Interviewer: A phenylalanine on a helix stands out in this site on acyl-coenzyme A thioesterase 13, from the grass family. The target reads: MGKQEDHRSKDGEVAVEGGPVMDWQLEPGVASKLYDVFTVAGLRVDAIEPGRALICSFTVPTRLTDGSKRMHGGALASLVDLVGSAVFFAGGSPTTGVSLEITISYLNAARANEEIEIDARVLGIGETTGCVTVEVRKKGTGEVIAHGRHTKYLAVSSKL

The starting nanobody, numbered sequentially rather than by an antibody scheme, reads: QVQLQESGGGLVQAGGSLRLSCAASGYTDSIFITGWYRQAPGKEREFVAAIFSGGDAGYADSVKGRFTISRDNAKNTVYLQMNSLKPEDTAVYYCAALSISNFGFPYWGQGTQVTVSS

Co-folded model of the target and the binder:
């Protein structure tokens, strides 16, 4: 981890957990390039309904699979987080807000080289919050791989 | 970090055209969405168009068919071609970019004024 970790906070570090993770001292650009190439290279947008839905496609790269060639649950969670947040941004929100909760039910495996569809839709918007549902499916068959809820705090707050 | 600089705004007659530019500098490789938003006086900021890292684009209904968003990766610049402009397109236009490495916290430009006269 190097020098570590924070978000939230300036209380320093330690070896350990880290919120959004970008507090460490790496050369600017190198860490982000590695993260982006590792996690989202290949994500494509199939449809945008501003303020309502964002449908993306992704061919599961081997780098995001485990030894059984199953896509890691953490990689699915990252797609749910990213595409779910992007729905709000594509809908005109000046911020994607702060994540309050992301829940994911993993229903089936996606494997290396399979094409998946990430279907994010606004479930509701309250006074200070918004919620999206995200369904991940195999594109050819429609088989559901994962289903998630992503709740955001959308009002201006201290950590925005 | 990413910095965005808009340019290309100005005064134009109704029916005319403008092309806005959004030049990105700093760490731009993690940007996966760049978009244009606009805000007229007394109104909330609204989505206009966005282009994704894969090249696909989306548009608000009010500008479909008139505006085209495009990207030049060599220049790290996103363009908004605005044709058939109407007085109701008058607003400050803001460029914004969402980055994977700064997830949830878009970068915003300073804005460029577009004024469409009758």
């Amino acid at each position: 981890m190097g020098k570590q970790e924070d978000h939230r906070s300036k209380d320093g570090e330690v070896a350990v957990e880290g919120g959004p993770v970008m507090d460490w001292q790496l050369e600017p650009g190198v860490a982000s390039k590695l993260y982006d190439v590792f996690t989202v290279a290949g994500l494509r947008v199939d449809a945008i309904e501003p303020g309502r839905a964002l449908i993306c496609s992704f061919t599961v790269p081997t780098r995001l699979t485990d030894g059984s060639k199953r896509m890691h649950g953490g990689a699915l969670a990252s797609l749910v987080d990213l595409v779910g947040s992007a729905v709000f941004f594509a809908g005109g929100s000046p911020t994607t807000g702060v994540s309050l909760e992301i829940t994911i039910s993993y229903l089936n495996a996606a494997r290396a080289n399979e094409e998946i569809e990430i279907d994010a839709r606004v479930l509701g918007i309250g006074e200070t919050t918004g919620c999206v549902t995200v369904e991940v499916r195999k594109k050819g068959t429609g088989e559901v791989i994962a289903h998630g809820r992503h709740t955001k705090y959308l009002a201006v707050s201290s950590k925005l | 970090q990413v910095q965005l600089q808009e340019s290309g705004g100005g005064l134009v007659q109704a029916g005319g055209s403008l092309r806005l530019s959004c030049a990105a500098s700093g760490y731009t490789d993690s940007i996966f969405i760049t978009g244009w938003y606009r805000q007229a006086p007394g109104k909330e900021r609204e989505f206009v168009a966005a282009i994704f890292s894969g090249g696909d684009a989306g548009y608000a209904d009010s500008v479909k068919g008139r505006f085209t968003i495009s990207r030049d990766n060599a220049k790290n610049t996103v363009y908004l071609q605005m044709n058939s402009l109407k007085p109701e397109d008058t607003a400050v236009y803001y460029c914004a970019a969402l980055s994977i490495s700064n997830f949830g916290f878009p970068y915003w430009g300073q804005g460029t004024q577009v004024t469409v006269s009758s």

How do they meet?

Designer: That residue, target Phe89, touches binder Ile33, Tyr37, Ala96, Leu98 and Pro106. However plausible they sound, all the structures and binding effects here are computed, not measured.

Interviewer: What is the net effect of p.Ser30Gly, in the binder's CDR1?

Designer: Essentially none is predicted, so the start remains the incumbent, our best so far. Serine only grazes target Ser32 and Asp36, and glycine makes no lasting contact, so there seems little to lose.

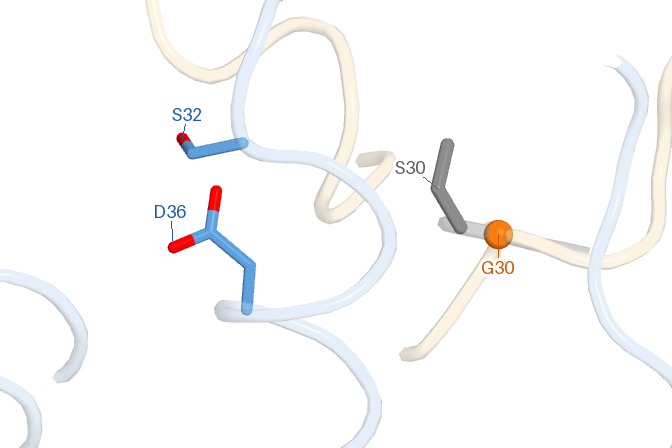
The p.Ser30Gly site near target Ser32 and Asp36, with the old side chain gray, the new residue orange and target residues blue. These views use one predicted model apiece and draw its polar contacts as dashes; some don't hold up in repeat predictions, and the text doesn't count them.

Interviewer: Would you expect p.Ile33Val in CDR1, with p.Gly104Glu in CDR3, to loosen the hold?

Designer: No, the modelled hold tightens, making this the incumbent. The smaller Val33 still meets target Phe89. Glu104 keeps the backbone hydrogen bond to target Thr96 and adds packing against Val98. In the framework, Tyr37 trades target Gly92 for Pro94 and bonds to the Ser93 backbone, while binder Phe47 reaches target Gly91. This design alone cannot apportion the credit.

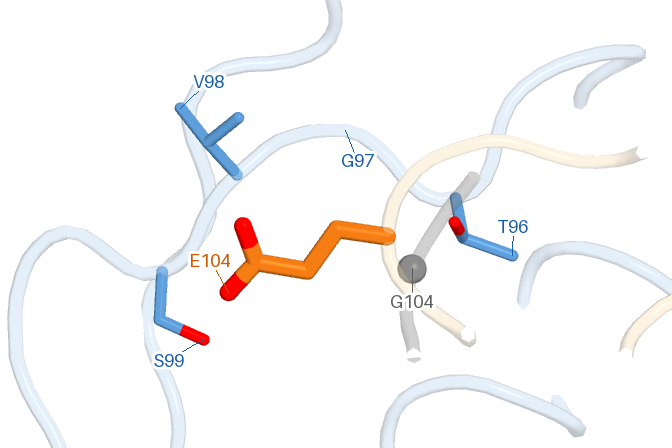
The p.Gly104Glu substitution beside target Thr96, Gly97, Val98 and Ser99.

Interviewer: Does p.Gly58Asp, in CDR2, bind more tightly than the incumbent?

Designer: No, less tightly in the prediction, so glycine stays. It just brushes target Ile48 and Pro50, whereas aspartate presses against Ile48 and the binder shifts. A carboxylate may be a poor partner for that hydrophobic side chain.

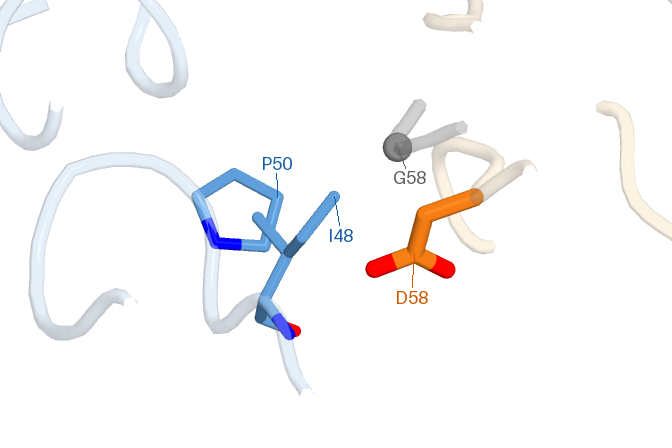
The p.Gly58Asp substitution beside target Ile48 and Pro50.

Interviewer: So if I introduce p.Thr34Phe in CDR1 and p.Leu98Trp in CDR3, does binding go down?

Designer: Yes, predicted binding drops sharply, and neither is kept. Thr34 lies at the edge of target Phe89, and Leu98 rests on target Ala86, Phe89 and Thr96. With both enlarged, no reliable binding arrangement emerges. Crowding is a plausible cause, but either substitution could be responsible.

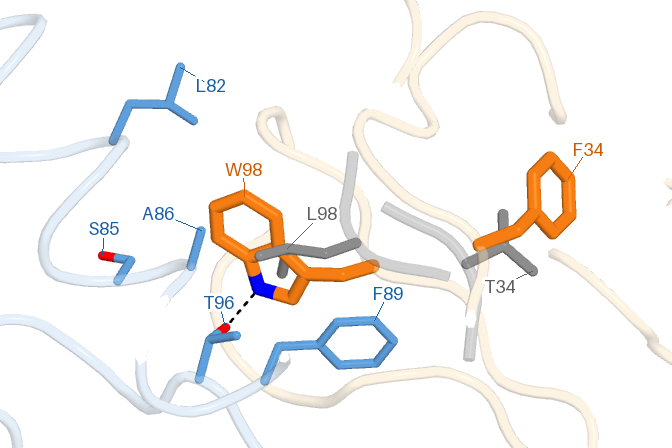
The p.Leu98Trp and p.Thr34Phe substitutions with target Ala86, Phe89 and Thr96.

Interviewer: What happens when the binder carries p.Ser30Leu together with CDR2's p.Phe52Trp?

Designer: Binding is expected to deteriorate, so the incumbent stands. Leu30 finds target Val37, while Trp52 keeps target Val45, Ile48 and Leu54 but loses Ala90. The binder moves, giving up contacts with target Leu43, Gly91 and Pro94. The larger ring may fit poorly, though its effect isn't isolated.

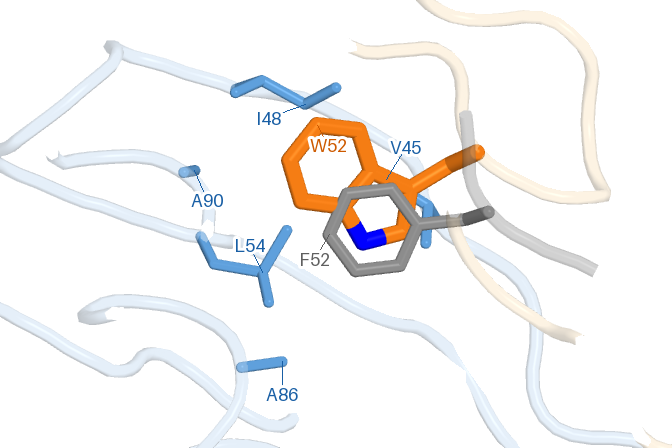
The p.Phe52Trp substitution among target Val45, Ile48, Leu54 and Ala90.

Interviewer: What is the net effect of p.Asp56Arg, also in CDR2?

Designer: A large predicted gain, and a new incumbent. Aspartate simply lies against target Val45. Arginine packs against both Val45 and Asp46 and hydrogen-bonds to their backbones. Its reach and hydrogen-bond donors probably suit this strand, and removing a negative charge near target Asp46 may also help.

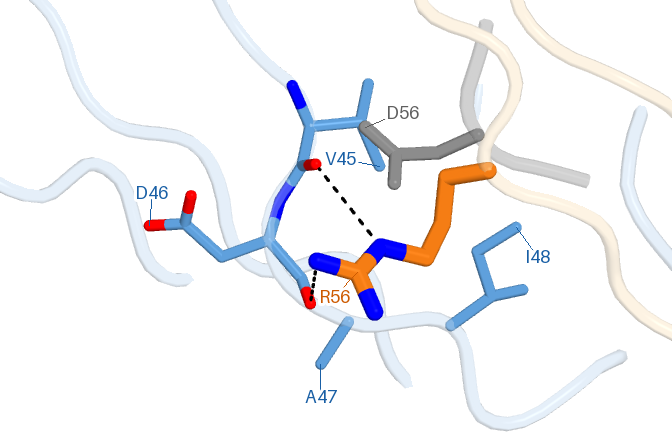
The p.Asp56Arg substitution along target Val45, Asp46, Ala47 and Ile48.

Interviewer: Would p.Val33Ile, restoring the starting residue, loosen the hold?

Designer: Yes, the computed hold loosens greatly, so valine stays. Both residues touch target Phe89, but with isoleucine the binder repositions. Tyr37 slips from target Pro94 toward Phe89 and Gly92, binder Phe47 loses target Gly91, and binder Phe52 loses target Ala90. One extra carbon apparently disturbs the seating, which suggests valine contributes to the earlier paired gain.

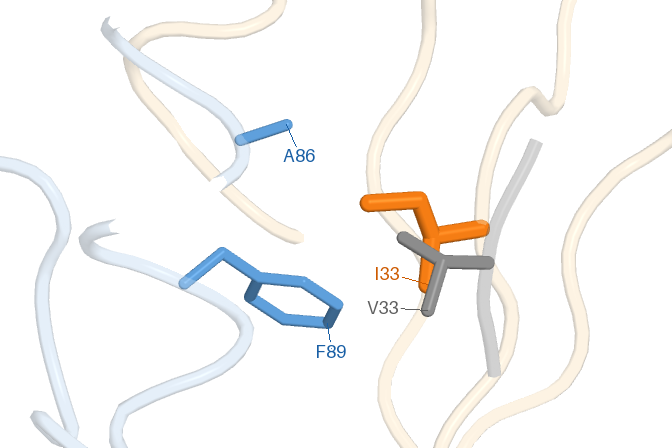
The p.Val33Ile substitution beside target Ala86 and Phe89.

Interviewer: Does a design with p.Gly35Arg in CDR1 and p.Ala96Tyr in CDR3 bind more tightly?

Designer: No, far less tightly by prediction, and both are dropped. Gly35 skims target Phe89 and binder Ala96 sits against it, while the altered binder cannot be placed with confidence. One or both positions probably need to stay small to leave room for the ring.

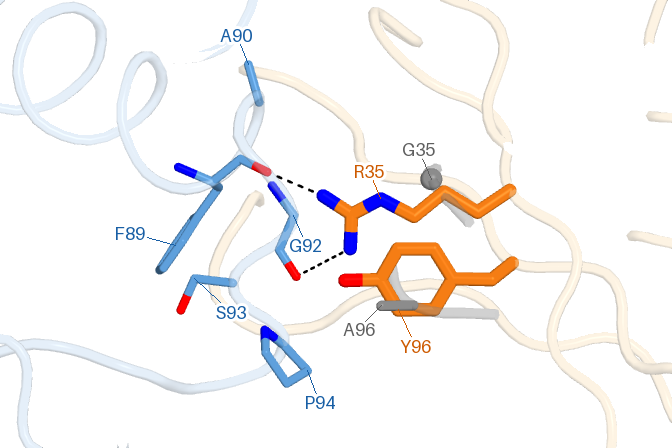
The p.Gly35Arg and p.Ala96Tyr substitutions near target Phe89, Ala90 and Pro94.

Interviewer: If I introduce p.Phe105Val in CDR3, does binding go down?

Designer: No, predicted binding holds steady, and the incumbent is unchanged. Phenylalanine leans on target Val98, while valine only grazes Thr96, so that aromatic contact looks dispensable.

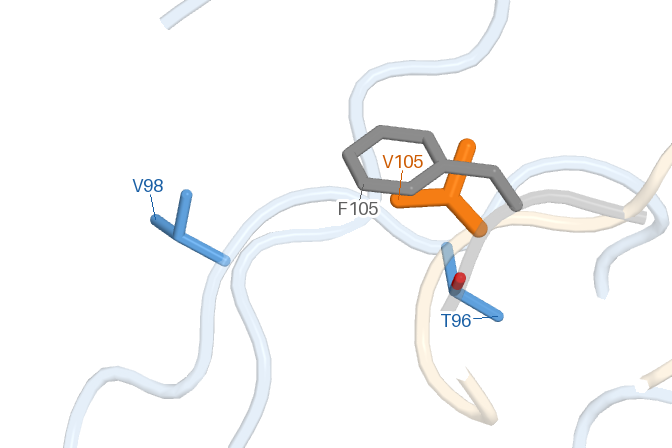
The p.Phe105Val substitution near target Thr96 and Val98.

Interviewer: What happens with p.Phe103Tyr, in the same loop?

Designer: Binding is expected to stay level, so tyrosine isn't adopted. It keeps the packing against target Asp81, Leu82 and Ser85, adding a hydrogen bond to Asp81 and another from its own backbone to Thr96. Those bonds may merely repay the cost of taking polar groups out of water.

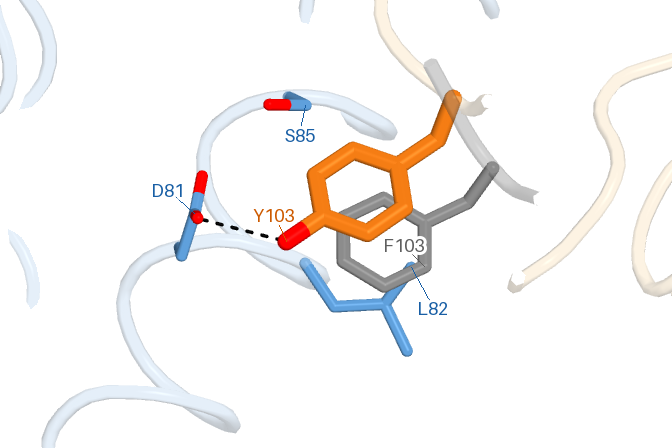
The p.Phe103Tyr substitution against target Asp81, Leu82 and Ser85.

Interviewer: And the net effect of p.Leu98Gln?

Designer: No appreciable change is computed, and leucine remains. Leucine touches target Ala86 and Phe89, whereas glutamine touches Ser85 and Phe89. A polar side chain of similar size seems able to flank the ring equally well.

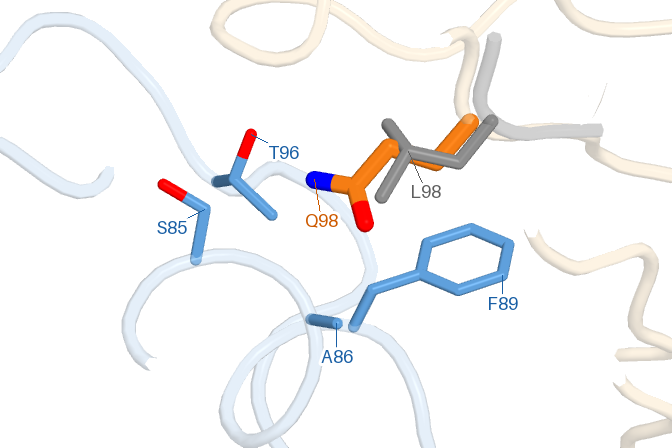
The p.Leu98Gln substitution beside target Ser85, Ala86 and Phe89.

Interviewer: Would you expect p.Phe103Leu to loosen the hold?

Designer: No, it tightens in the prediction, and this becomes the incumbent. Leucine meets the same target residues, Asp81, Leu82 and Ser85. Meanwhile binder Tyr37 gains packing with target Phe89, and binder Leu98 with target Ser85. The smaller side chain may let the binder settle closer to this helix.

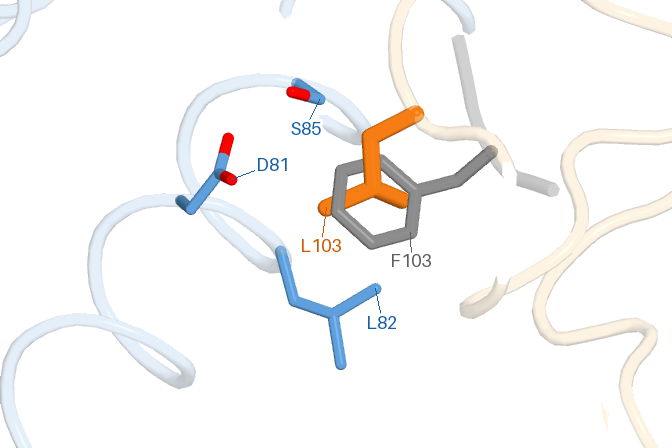
The p.Phe103Leu substitution against target Asp81, Leu82 and Ser85.

Interviewer: Does p.Arg56Lys bind more tightly than that incumbent?

Designer: No, about as tightly in the model, so arginine is retained. Both lie along target Val45 and Asp46 and bond to the Asp46 backbone. A long, positively charged donor appears sufficient.

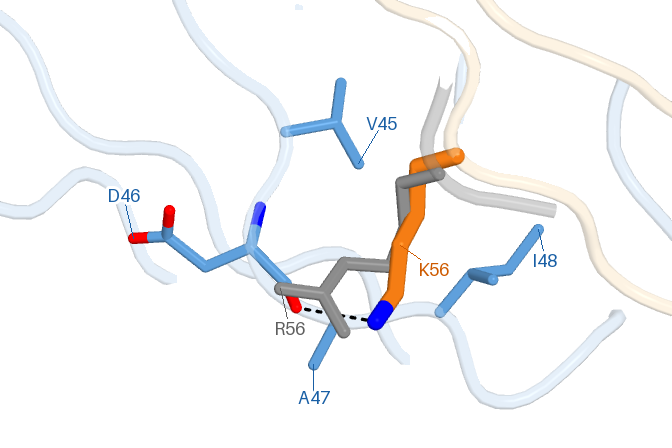
The p.Arg56Lys substitution along target Val45, Asp46, Ala47 and Ile48.

Interviewer: If I introduce p.Glu104Asn, does binding drop?

Designer: No, it is predicted to hold steady, and glutamate stays. Asparagine keeps target Val98 and adds a bond to the Ser99 backbone, while binder Tyr37 loses its packing with target Phe89. The negative charge seems unnecessary.

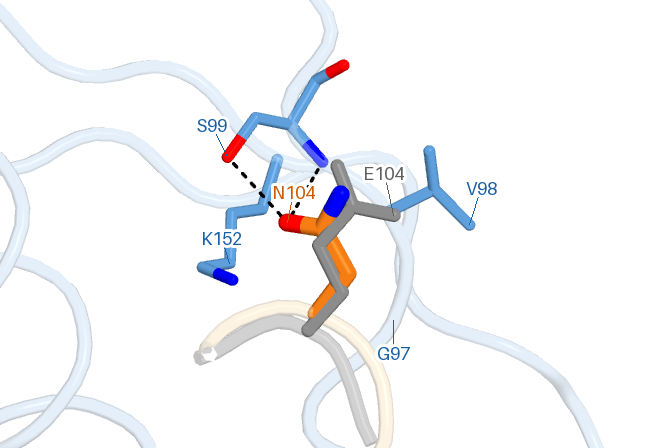
The p.Glu104Asn substitution near target Val98, Ser99 and Lys152.

Interviewer: What happens when the binder carries p.Phe52Ile with CDR3's p.Ser101Gly?

Designer: Predicted binding deteriorates badly, and neither is carried forward. Ile52 keeps target Val45 and Ile48 but misses Leu54 and Ala90, and contacts elsewhere with target Ser85, Gly91 and Pro94 are lost. Binder position 101 only skims the target around Asp36 in either form. An underfilled hydrophobic patch is a likely explanation, though glycine could also make the loop floppier.

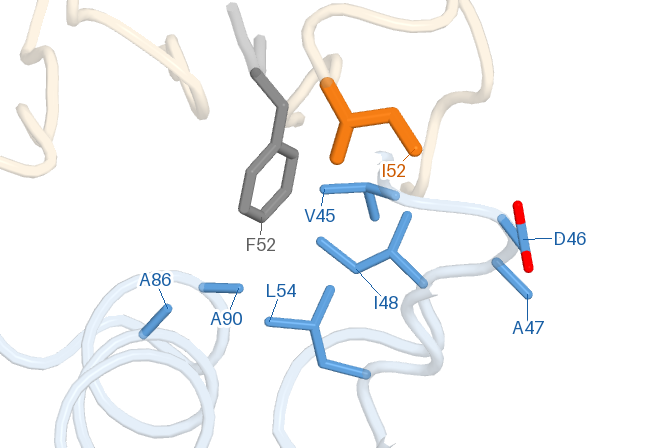
The p.Phe52Ile substitution among target Val45, Ile48, Leu54 and Ala90.

Interviewer: Which design comes out best overall?

Designer: The one carrying p.Ile33Val, p.Asp56Arg, p.Phe103Leu and p.Gly104Glu. It has a confidently modelled interface and is predicted to bind far better than the start. It reads: QVQLQESGGGLVQAGGSLRLSCAASGYTDSIFVTGWYRQAPGKEREFVAAIFSGGRAGYADSVKGRFTISRDNAKNTVYLQMNSLKPEDTAVYYCAALSISNLEFPYWGQGTQVTVSS

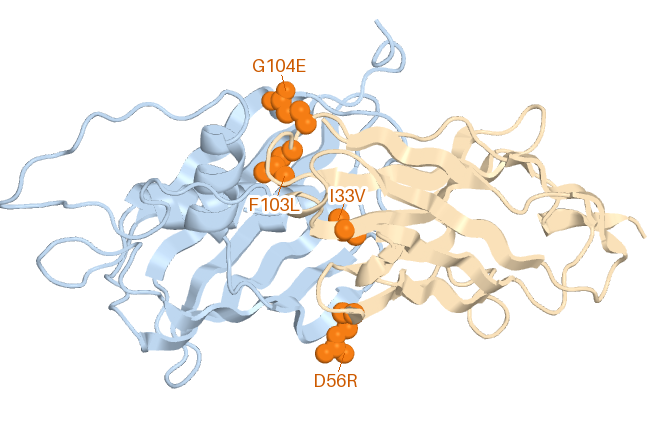
The final complex, target pale blue and binder pale orange, with side chains that differ from the start as orange spheres.

Interviewer: So what does this target want from a binder?

Designer: The predictions favor a close but uncrowded fit around target Phe89: valine rather than isoleucine at binder position 33, small residues at 35 and 96, and medium-sized leucine or glutamine at 98. Framework Tyr37 and Phe47 cover the adjoining target loop.

They also favor arginine or lysine at binder position 56 for the target strand at Val45 and Asp46, and leucine over an aromatic ring at binder position 103 for the target helix at Asp81, Leu82 and Ser85. Binder Phe52 looks worth keeping on the hydrophobic patch, while positions 104 and 105 tolerate some change.

They argue against aspartate at binder positions 56 and 58. Resizing Phe52 or adding bulky residues around target Phe89 also looks risky, although those warnings rest on paired substitutions.